Side-chain swaps in a nanobody modelled against a DUF2442 protein

A strand-borne tryptophan, accompanied by other nonpolar residues and by loops rich in proline and acidic side chains, marked the site studied on the DUF2442 domain-containing protein from Mycobacteriales. All structures and effects on binding were computed, not measured.

Target sequence: MSDSDVVRIEPRGGTVLRIEHRSGLIHDTDFSYLLRDNPPDSVFADFTAETIQAAELVHGTVAWHRPEGLVDLANHVIEEHAEVNECVGSCGWEPGDTVVIRPASEEP

Starting nanobody: QLQLVESGGGLVQAGGSMRLSCAASRNIRRYWMGWHRQAPGKQRELVAKIEGPFTFYADSVKGRFTISRDNTKNTVYLQMNSLKVEDTAVYYCAAFDVDTGEYYWGQGTQVTVSS

The predicted pose of the binder on its target:
């Protein structure tokens, strides 16, 4: 019901997902950093590009079903960073995190 | 060294709610924070975890438990709703230092869910 809820996910190949929010924001987010040097205990330790492309929409979030449970992403955090908002640390992402969020190429 | 102190545990009836807190002795912004639990006679299991903007929940608690953190208070929470007798366990706060590969653990807090 939130404007930040994800309403559509479109795999774009590789590590990129196009994400559309109820607010009408559409962006491409590159999740390549999830595949780098994860320690064995990370929930991402066995992620691949194919895992990323298999993302599902679960209760307004981008989610991945794993053998041990469910991994999801805070959708309002994505929307804030996609609008080039400065994060002061309340969301868990830091300025300079490797997640690349940009408007879809079809939007000026 | 990072110290973690859990609180908030106790006795609760099935169907009830409880919130656990984990106070850290220093800034937790760069740690992966989580909750584990150990029921009598069982191995310790991961319940929920925060890795940056991502959260993880074991299937047994998804939809009932919520992990969160307040970096300004160096505190991690576990909100537990719709509690079941099977949730009875000692709950441990854990922090993983991604730079050194070291884990830090709290002493645990007992949660007992009665029918």
């Amino acid at each position: 019901m939130s404007d930040s809820d994800v309403v559509r996910i479109e795999p774009r190949g590789g590590t990129v997902l196009r994400i559309e929010h109820r607010s009408g924001l559409i962006h491409d987010t590159d999740f390549s950093y999830l595949l780098r040097d994860n320690p064995p205990d990370s929930v991402f330790a066995d992620f691949t590009a194919e895992t990323i492309q298999a993302a599902e929409l679960v209760h307004g979030t981008v989610a991945w079903h794993r053998p041990e449970g469910l991994v999801d992403l805070a959708n309002h955090v994505i929307e804030e960073h996609a609008e080039v908002n400065e994060c002061v640390g309340s969301c868990g992402w830091e300025p300079g995190d490797t997640v690349v969020i940009r408007p879809a190429s079809e939007e000026p | 060294q990072l110290q973690l102190v859990e609180s908030g545990g106790g006795l609760v009836q099935a169907g009830g709610s409880m919130r656990l807190s984990c106070a850290a002795s220093r800034n937790i912004r760069r740690y992966w924070m989580g909750w584990h639990r150990q029921a009598p006679g069982k191995q310790r299991e991961l319940v929920a975890k925060i890795e940056g903007p991502f959260t993880f929940y074991a299937d047994s608690v998804k939809g009932r438990f919520t992990i969160s953190r307040d970096n300004t208070k160096n505190t991690v929470y576990l909100q537990m709703n719709s509690l079941k007798v099977e949730d009875t366990a000692v709950y441990y706060c854990a922090a993983f230092d991604v730079d050194t590969g070291e884990y830090y653990w709290g002493q645990g807090t007992q949660v007992t869910v009665s029918s």

Residues were numbered sequentially along each chain, not by an antibody scheme. In the starting model, the binder's CDR2 formed backbone hydrogen bonds with target Leu70, Asp72 and Ala74, and set its Phe54 against the tryptophan, Trp64. Residues from all three CDRs met the target loop from Pro39 to Phe44. Each trial altered the parent sequence, meaning the best binder up to that point.

In trial 1, the K49N+Y103K variant was predicted to engage the target less strongly than the parent sequence. Binder Lys49 (CDR2) and Tyr103 (CDR3) had both hydrogen-bonded to target Asp41, the lysine to its backbone. The variant could not be placed reliably, and the loss could not be assigned to either swap alone.

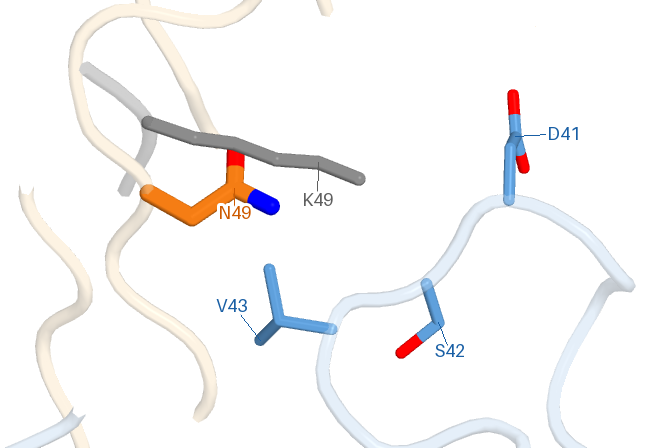
K49N beside target Asp41, Ser42 and Val43, with the old side chain gray, the new one orange and target residues blue. Throughout, dashed lines are the polar contacts of just the one model drawn; the text counts only contacts that most of the models share.

When Y31G was applied in trial 2, contact with the target was expected to strengthen, and the swap was kept. Neither residue at this CDR1 position touched the target consistently. Elsewhere, binder Lys49 gained packing against target Val43, while binder Trp32 lost contact with target Pro39 and Ser42. Glycine may have let the loop settle differently, but the contacts did not explain the gain.

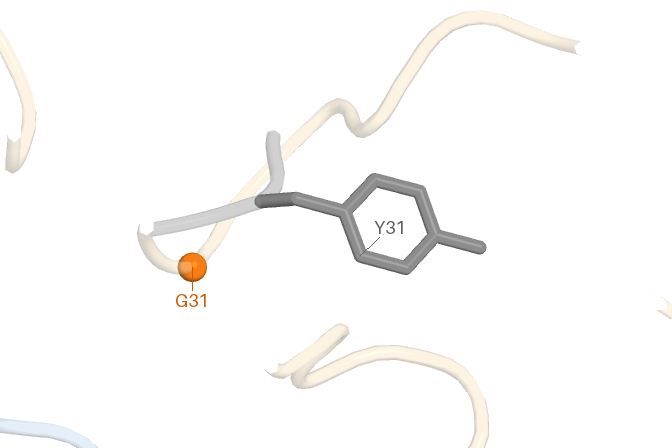
Y31G, with the earlier binder superimposed on the new pose and no target residue near enough to draw.

When K49L+F56S was introduced in trial 3, predicted binding was greatly weakened, and no dependable complex emerged. Leucine could not supply the side-chain hydrogen bond from binder Lys49 to target Asp41. Serine lacked the ring that binder Phe56 (CDR2) had laid against target Val43, Glu68, Gly69 and Leu70. Either loss could have contributed.

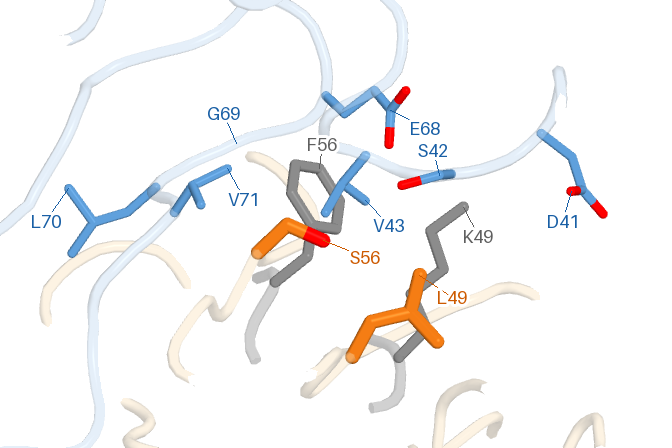
K49L+F56S with target Asp41 to Val43 and Glu68 to Val71.

The F54L variant of trial 4 was modelled as binding less strongly than the parent sequence. Binder Phe54 had sat among target Leu34, Phe44, Trp64 and Leu73. Leucine, although nonpolar, probably filled this cluster less fully and offered no flat face to its aromatic rings, but the variant's pose was uncertain.

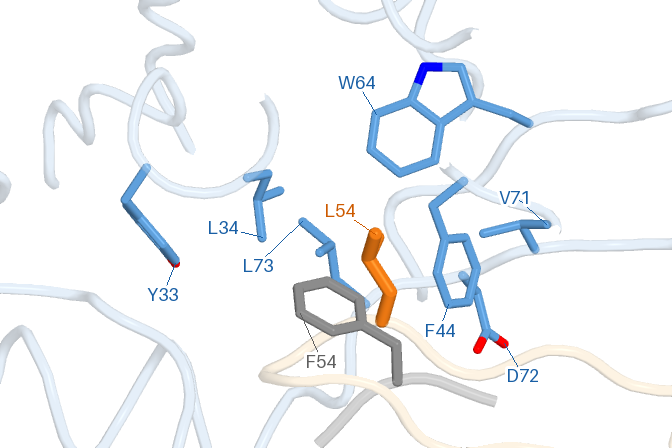
F54L among target Leu34, Phe44, Trp64 and Leu73.

With K49I in trial 5, the interaction was expected to weaken sharply, and the binder had no well-defined placement. Binder Lys49 had both rested against target Val43 and bonded to the backbone of target Asp41. A branched hydrocarbon could serve only the first role, suggesting that lysine's reach and charged tip mattered beside this acidic loop.

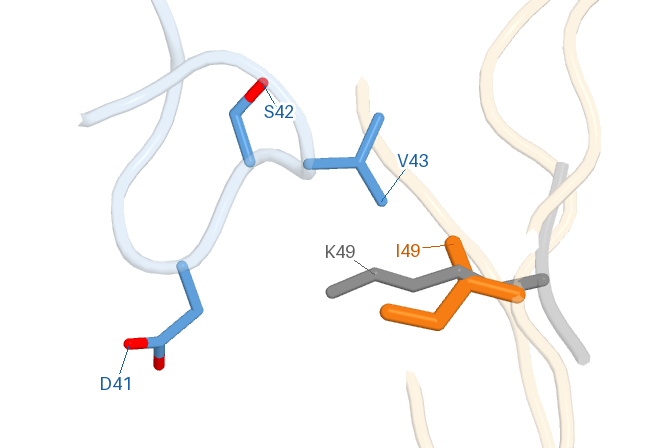
K49I next to target Asp41, Ser42 and Val43.

Introducing F56I in trial 6 greatly reduced computed binding and left the pose unresolved. The ring of binder Phe56 had spanned target Val43 and the stretch from Glu68 to Leu70. Isoleucine, shorter and branched near the backbone, may have been unable to lie across that surface.

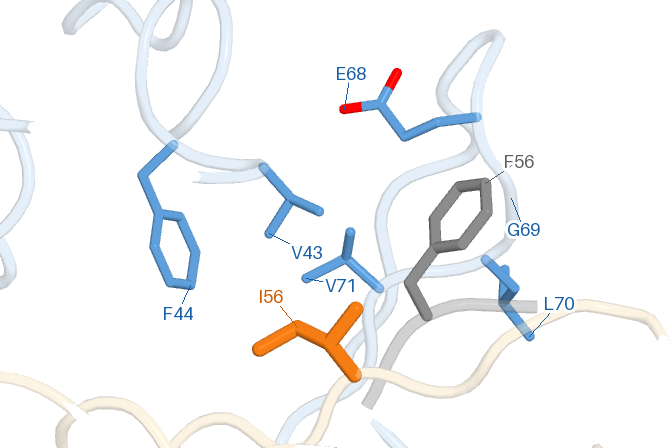
F56I with target Val43, Phe44 and Glu68 to Val71.

In trial 7, the F56M variant was predicted to engage the target about as strongly as the parent sequence, which was retained. Binder Met56 still reached target Val43 and Glu68, and met Val71 in place of Gly69 and Leu70. A long, flexible side chain apparently could stand in for the ring, implying that shape mattered more than aromaticity.

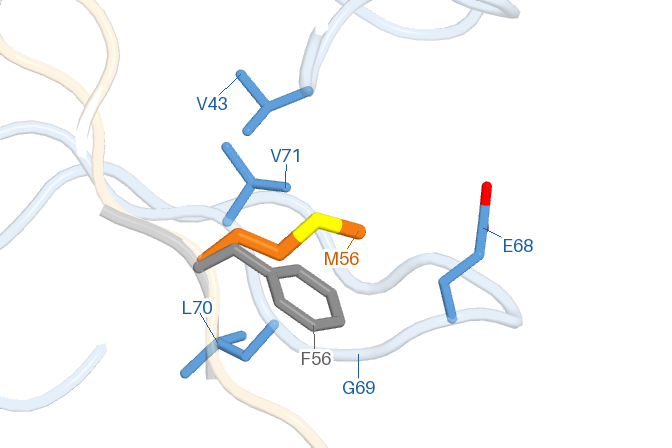
F56M with target Val43 and Glu68 to Val71.

When W32D was applied in trial 8, binding was expected to fall steeply. Binder Trp32 (CDR1) had leaned on target Asp41. Aspartate removed that broad surface and probably brought two negative charges together, although no trustworthy pose was available to show it.

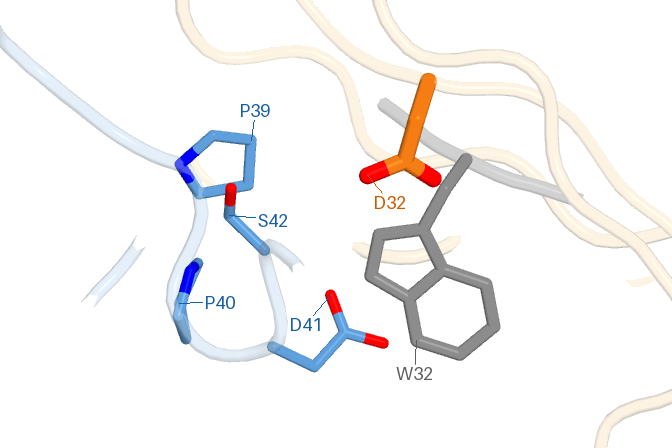
W32D beside target Pro39, Pro40, Asp41 and Ser42.

When E51F was introduced in trial 9, modelled binding was severely weakened, and the arrangement of the complex became uncertain. Binder Glu51 (CDR2) had hydrogen-bonded to target Ser42 and the backbone of target Val43. Phenylalanine could accept neither bond, and its bulk may also have crowded the loop.

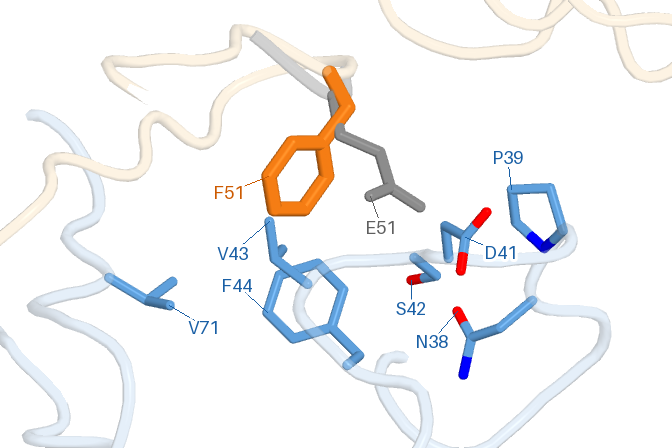
E51F superimposed on the earlier design's pose, with target Pro39, Ser42, Val43 and Phe44.

The P53A variant of trial 10 was computed to engage the target more strongly and became the parent sequence. Binder Pro53 (CDR2) had touched target Leu73, Val77 and Cys91. Alanine kept the Val77 contact and recovered the backbone hydrogen bond with target Ala74 seen in the starting model, while binder Tyr103 lost its packing against target Asp41. Removing the proline ring may have eased the pairing of the two backbones.

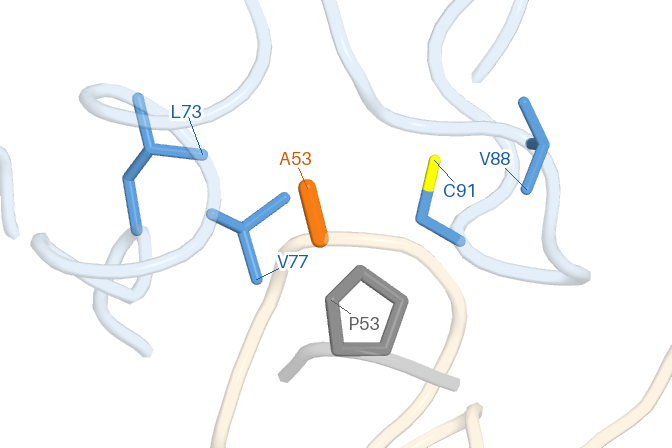
P53A near target Leu73, Val77, Val88 and Cys91.

When F54L was applied to this new parent in trial 11, contact with the target was expected to weaken greatly. Binder Phe54 had nestled against target Leu34, Phe44, Trp64, Val71 and Leu73, and the leucine variant again lacked a reliable pose. Losses in both backgrounds suggested that the cluster favored the larger, aromatic side chain.

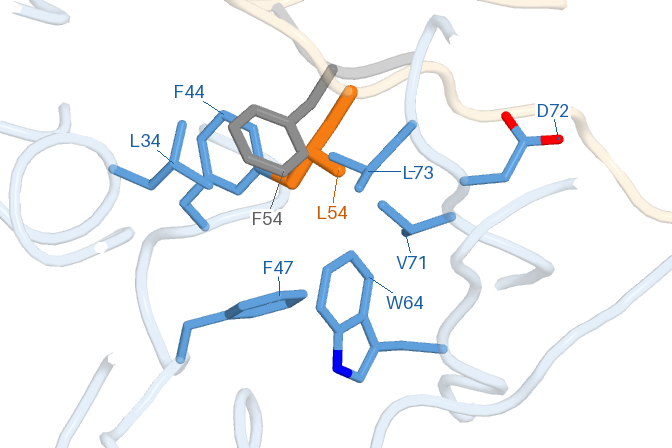
F54L among target Leu34, Phe44, Trp64, Val71 and Leu73.

Introducing G52H in trial 12 weakened predicted binding. Binder Gly52 (CDR2) had only grazed target Ser90 and Cys91, whereas histidine packed against both and hydrogen-bonded to their backbone. The added contacts did not account for the decline, which may have reflected a loop conformation better suited to glycine.

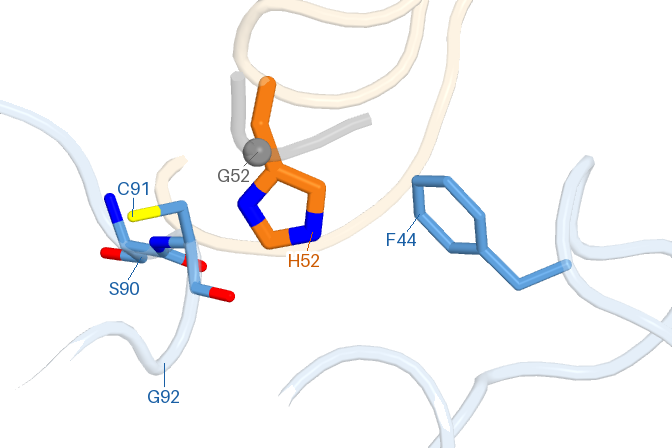
G52H with target Phe44, Ser90, Cys91 and Gly92.

In trial 13, the A53D+Y103E variant was modelled as holding the target less strongly than the parent sequence. Binder Asp53 preserved alanine's contacts with target Ala74 and Val77. At binder position 103, however, a hydrogen bond to target Asp41 gave way to a like charge close to that residue. Repulsion was a plausible cause, although neither swap was tested alone.

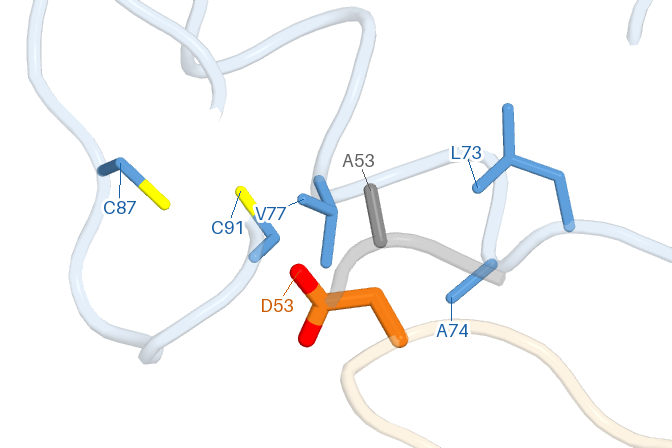
A53D near target Leu73, Ala74, Val77 and Cys91.

With W32K in trial 14, binding was expected to drop sharply, and no clear pose was obtained. Binder Trp32 had hydrogen-bonded to the backbone of target Pro40 and rested on target Asp41. Since both charges fared poorly here, the loss of the indole ring was a likelier common cause than repulsion.

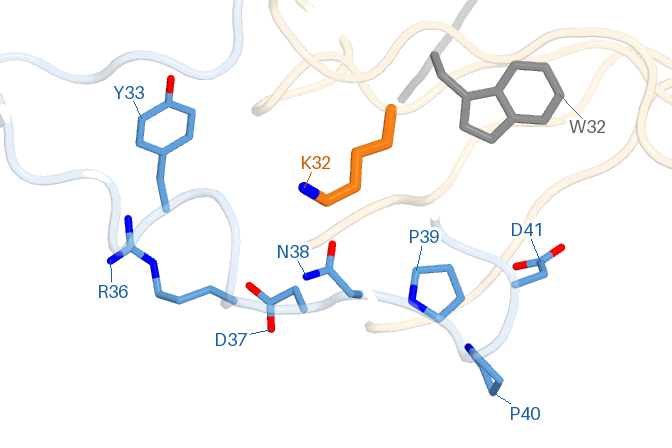
W32K beside target Tyr33 and Arg36 to Asp41.

When A53L was introduced in trial 15, computed binding was weakened. Binder Leu53 retained target Val77 and reached His81, Cys91 and Trp93, but the backbone hydrogen bond with target Ala74 disappeared. The larger side chain may have pushed the backbones apart at a cost that extra packing did not repay.

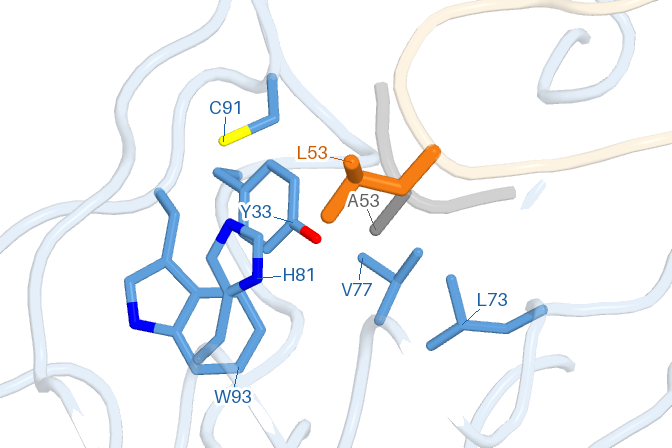
A53L with target Val77, His81, Cys91 and Trp93.

The T55S+G101N variant of trial 16 was predicted to engage the target far more strongly than the parent sequence, and both swaps were carried forward. Binder Ser55 (CDR2) kept the backbone pairing with target Asp72 but lacked threonine's additional hydrogen bond to it. Binder position 101 (CDR3) made no persistent target contact before or after. The contacts left the gain unexplained, and neither swap could be credited separately.

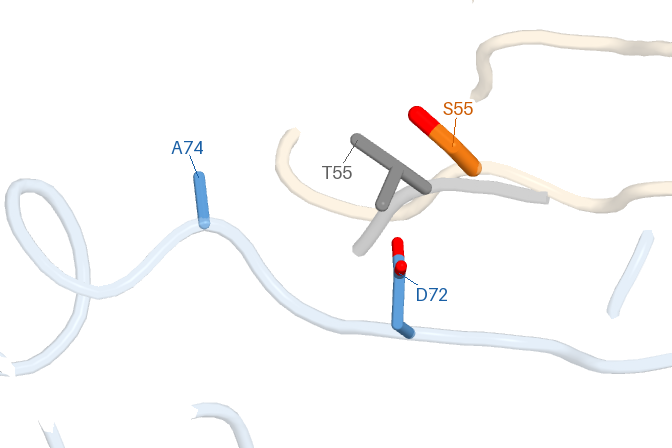
T55S beside target Asp72 and Ala74.

When E51Y was applied in trial 17, contact with the target was expected to weaken greatly, and the binder could not be positioned with confidence. Binder Glu51 had fitted against target Pro39 and Phe44 while hydrogen-bonding to Ser42 and the Val43 backbone. Like phenylalanine, tyrosine appeared unable to replace the carboxylate, despite its hydroxyl group.

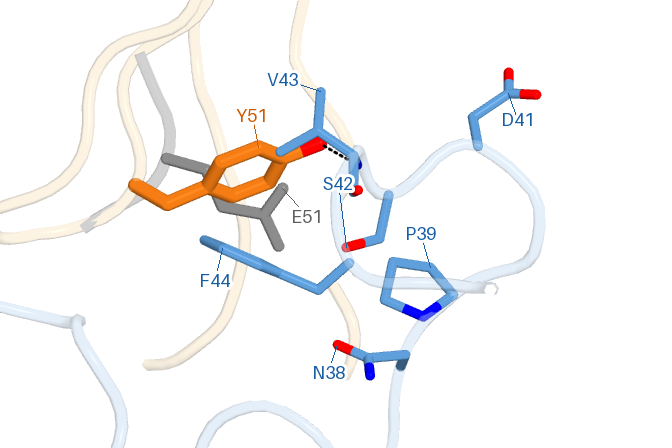
E51Y with target Pro39, Ser42, Val43 and Phe44.

The best design overall carried Y31G+P53A+T55S+G101N. Its predicted binding was far better than that of the starting nanobody, and its interface was modelled with moderate confidence.

Final nanobody: QLQLVESGGGLVQAGGSMRLSCAASRNIRRGWMGWHRQAPGKQRELVAKIEGAFSFYADSVKGRFTISRDNTKNTVYLQMNSLKVEDTAVYYCAAFDVDTNEYYWGQGTQVTVSS

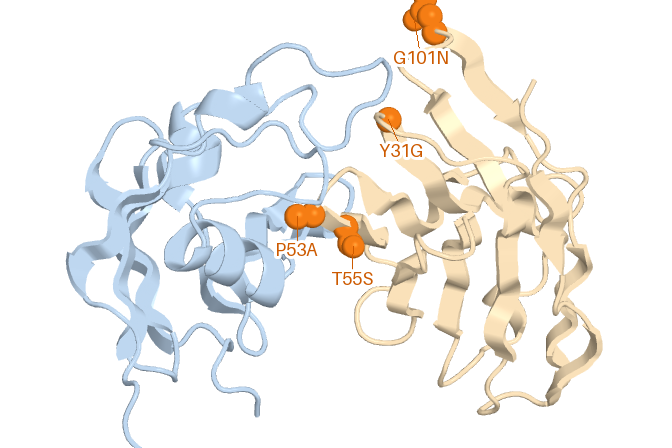
The final complex, with the target pale blue, the binder pale orange and side chains that differ from the start as orange spheres.

Taken together, the predictions favored a binder whose CDR2 paired its backbone at positions 53, 55 and 57 with target Ala74, Asp72 and Leu70. On the binder, they favored phenylalanine at 54 for the cluster around target Trp64, phenylalanine or methionine at 56, glycine at 52 and alanine at 53. The target loop around Asp41 was best served by the binder's Trp32 ring, Lys49 amine and Glu51 carboxylate, with less direct support for binder Tyr103. Binder Gly31 and the Ser55 and Asn101 pair were also favored, for unclear reasons. The predictions argued against charged residues at binder position 32, branched hydrocarbons at 49, 54 and 56, aromatic rings at 51, added bulk at 52 and 53, and probably an acid at 103 facing target Asp41.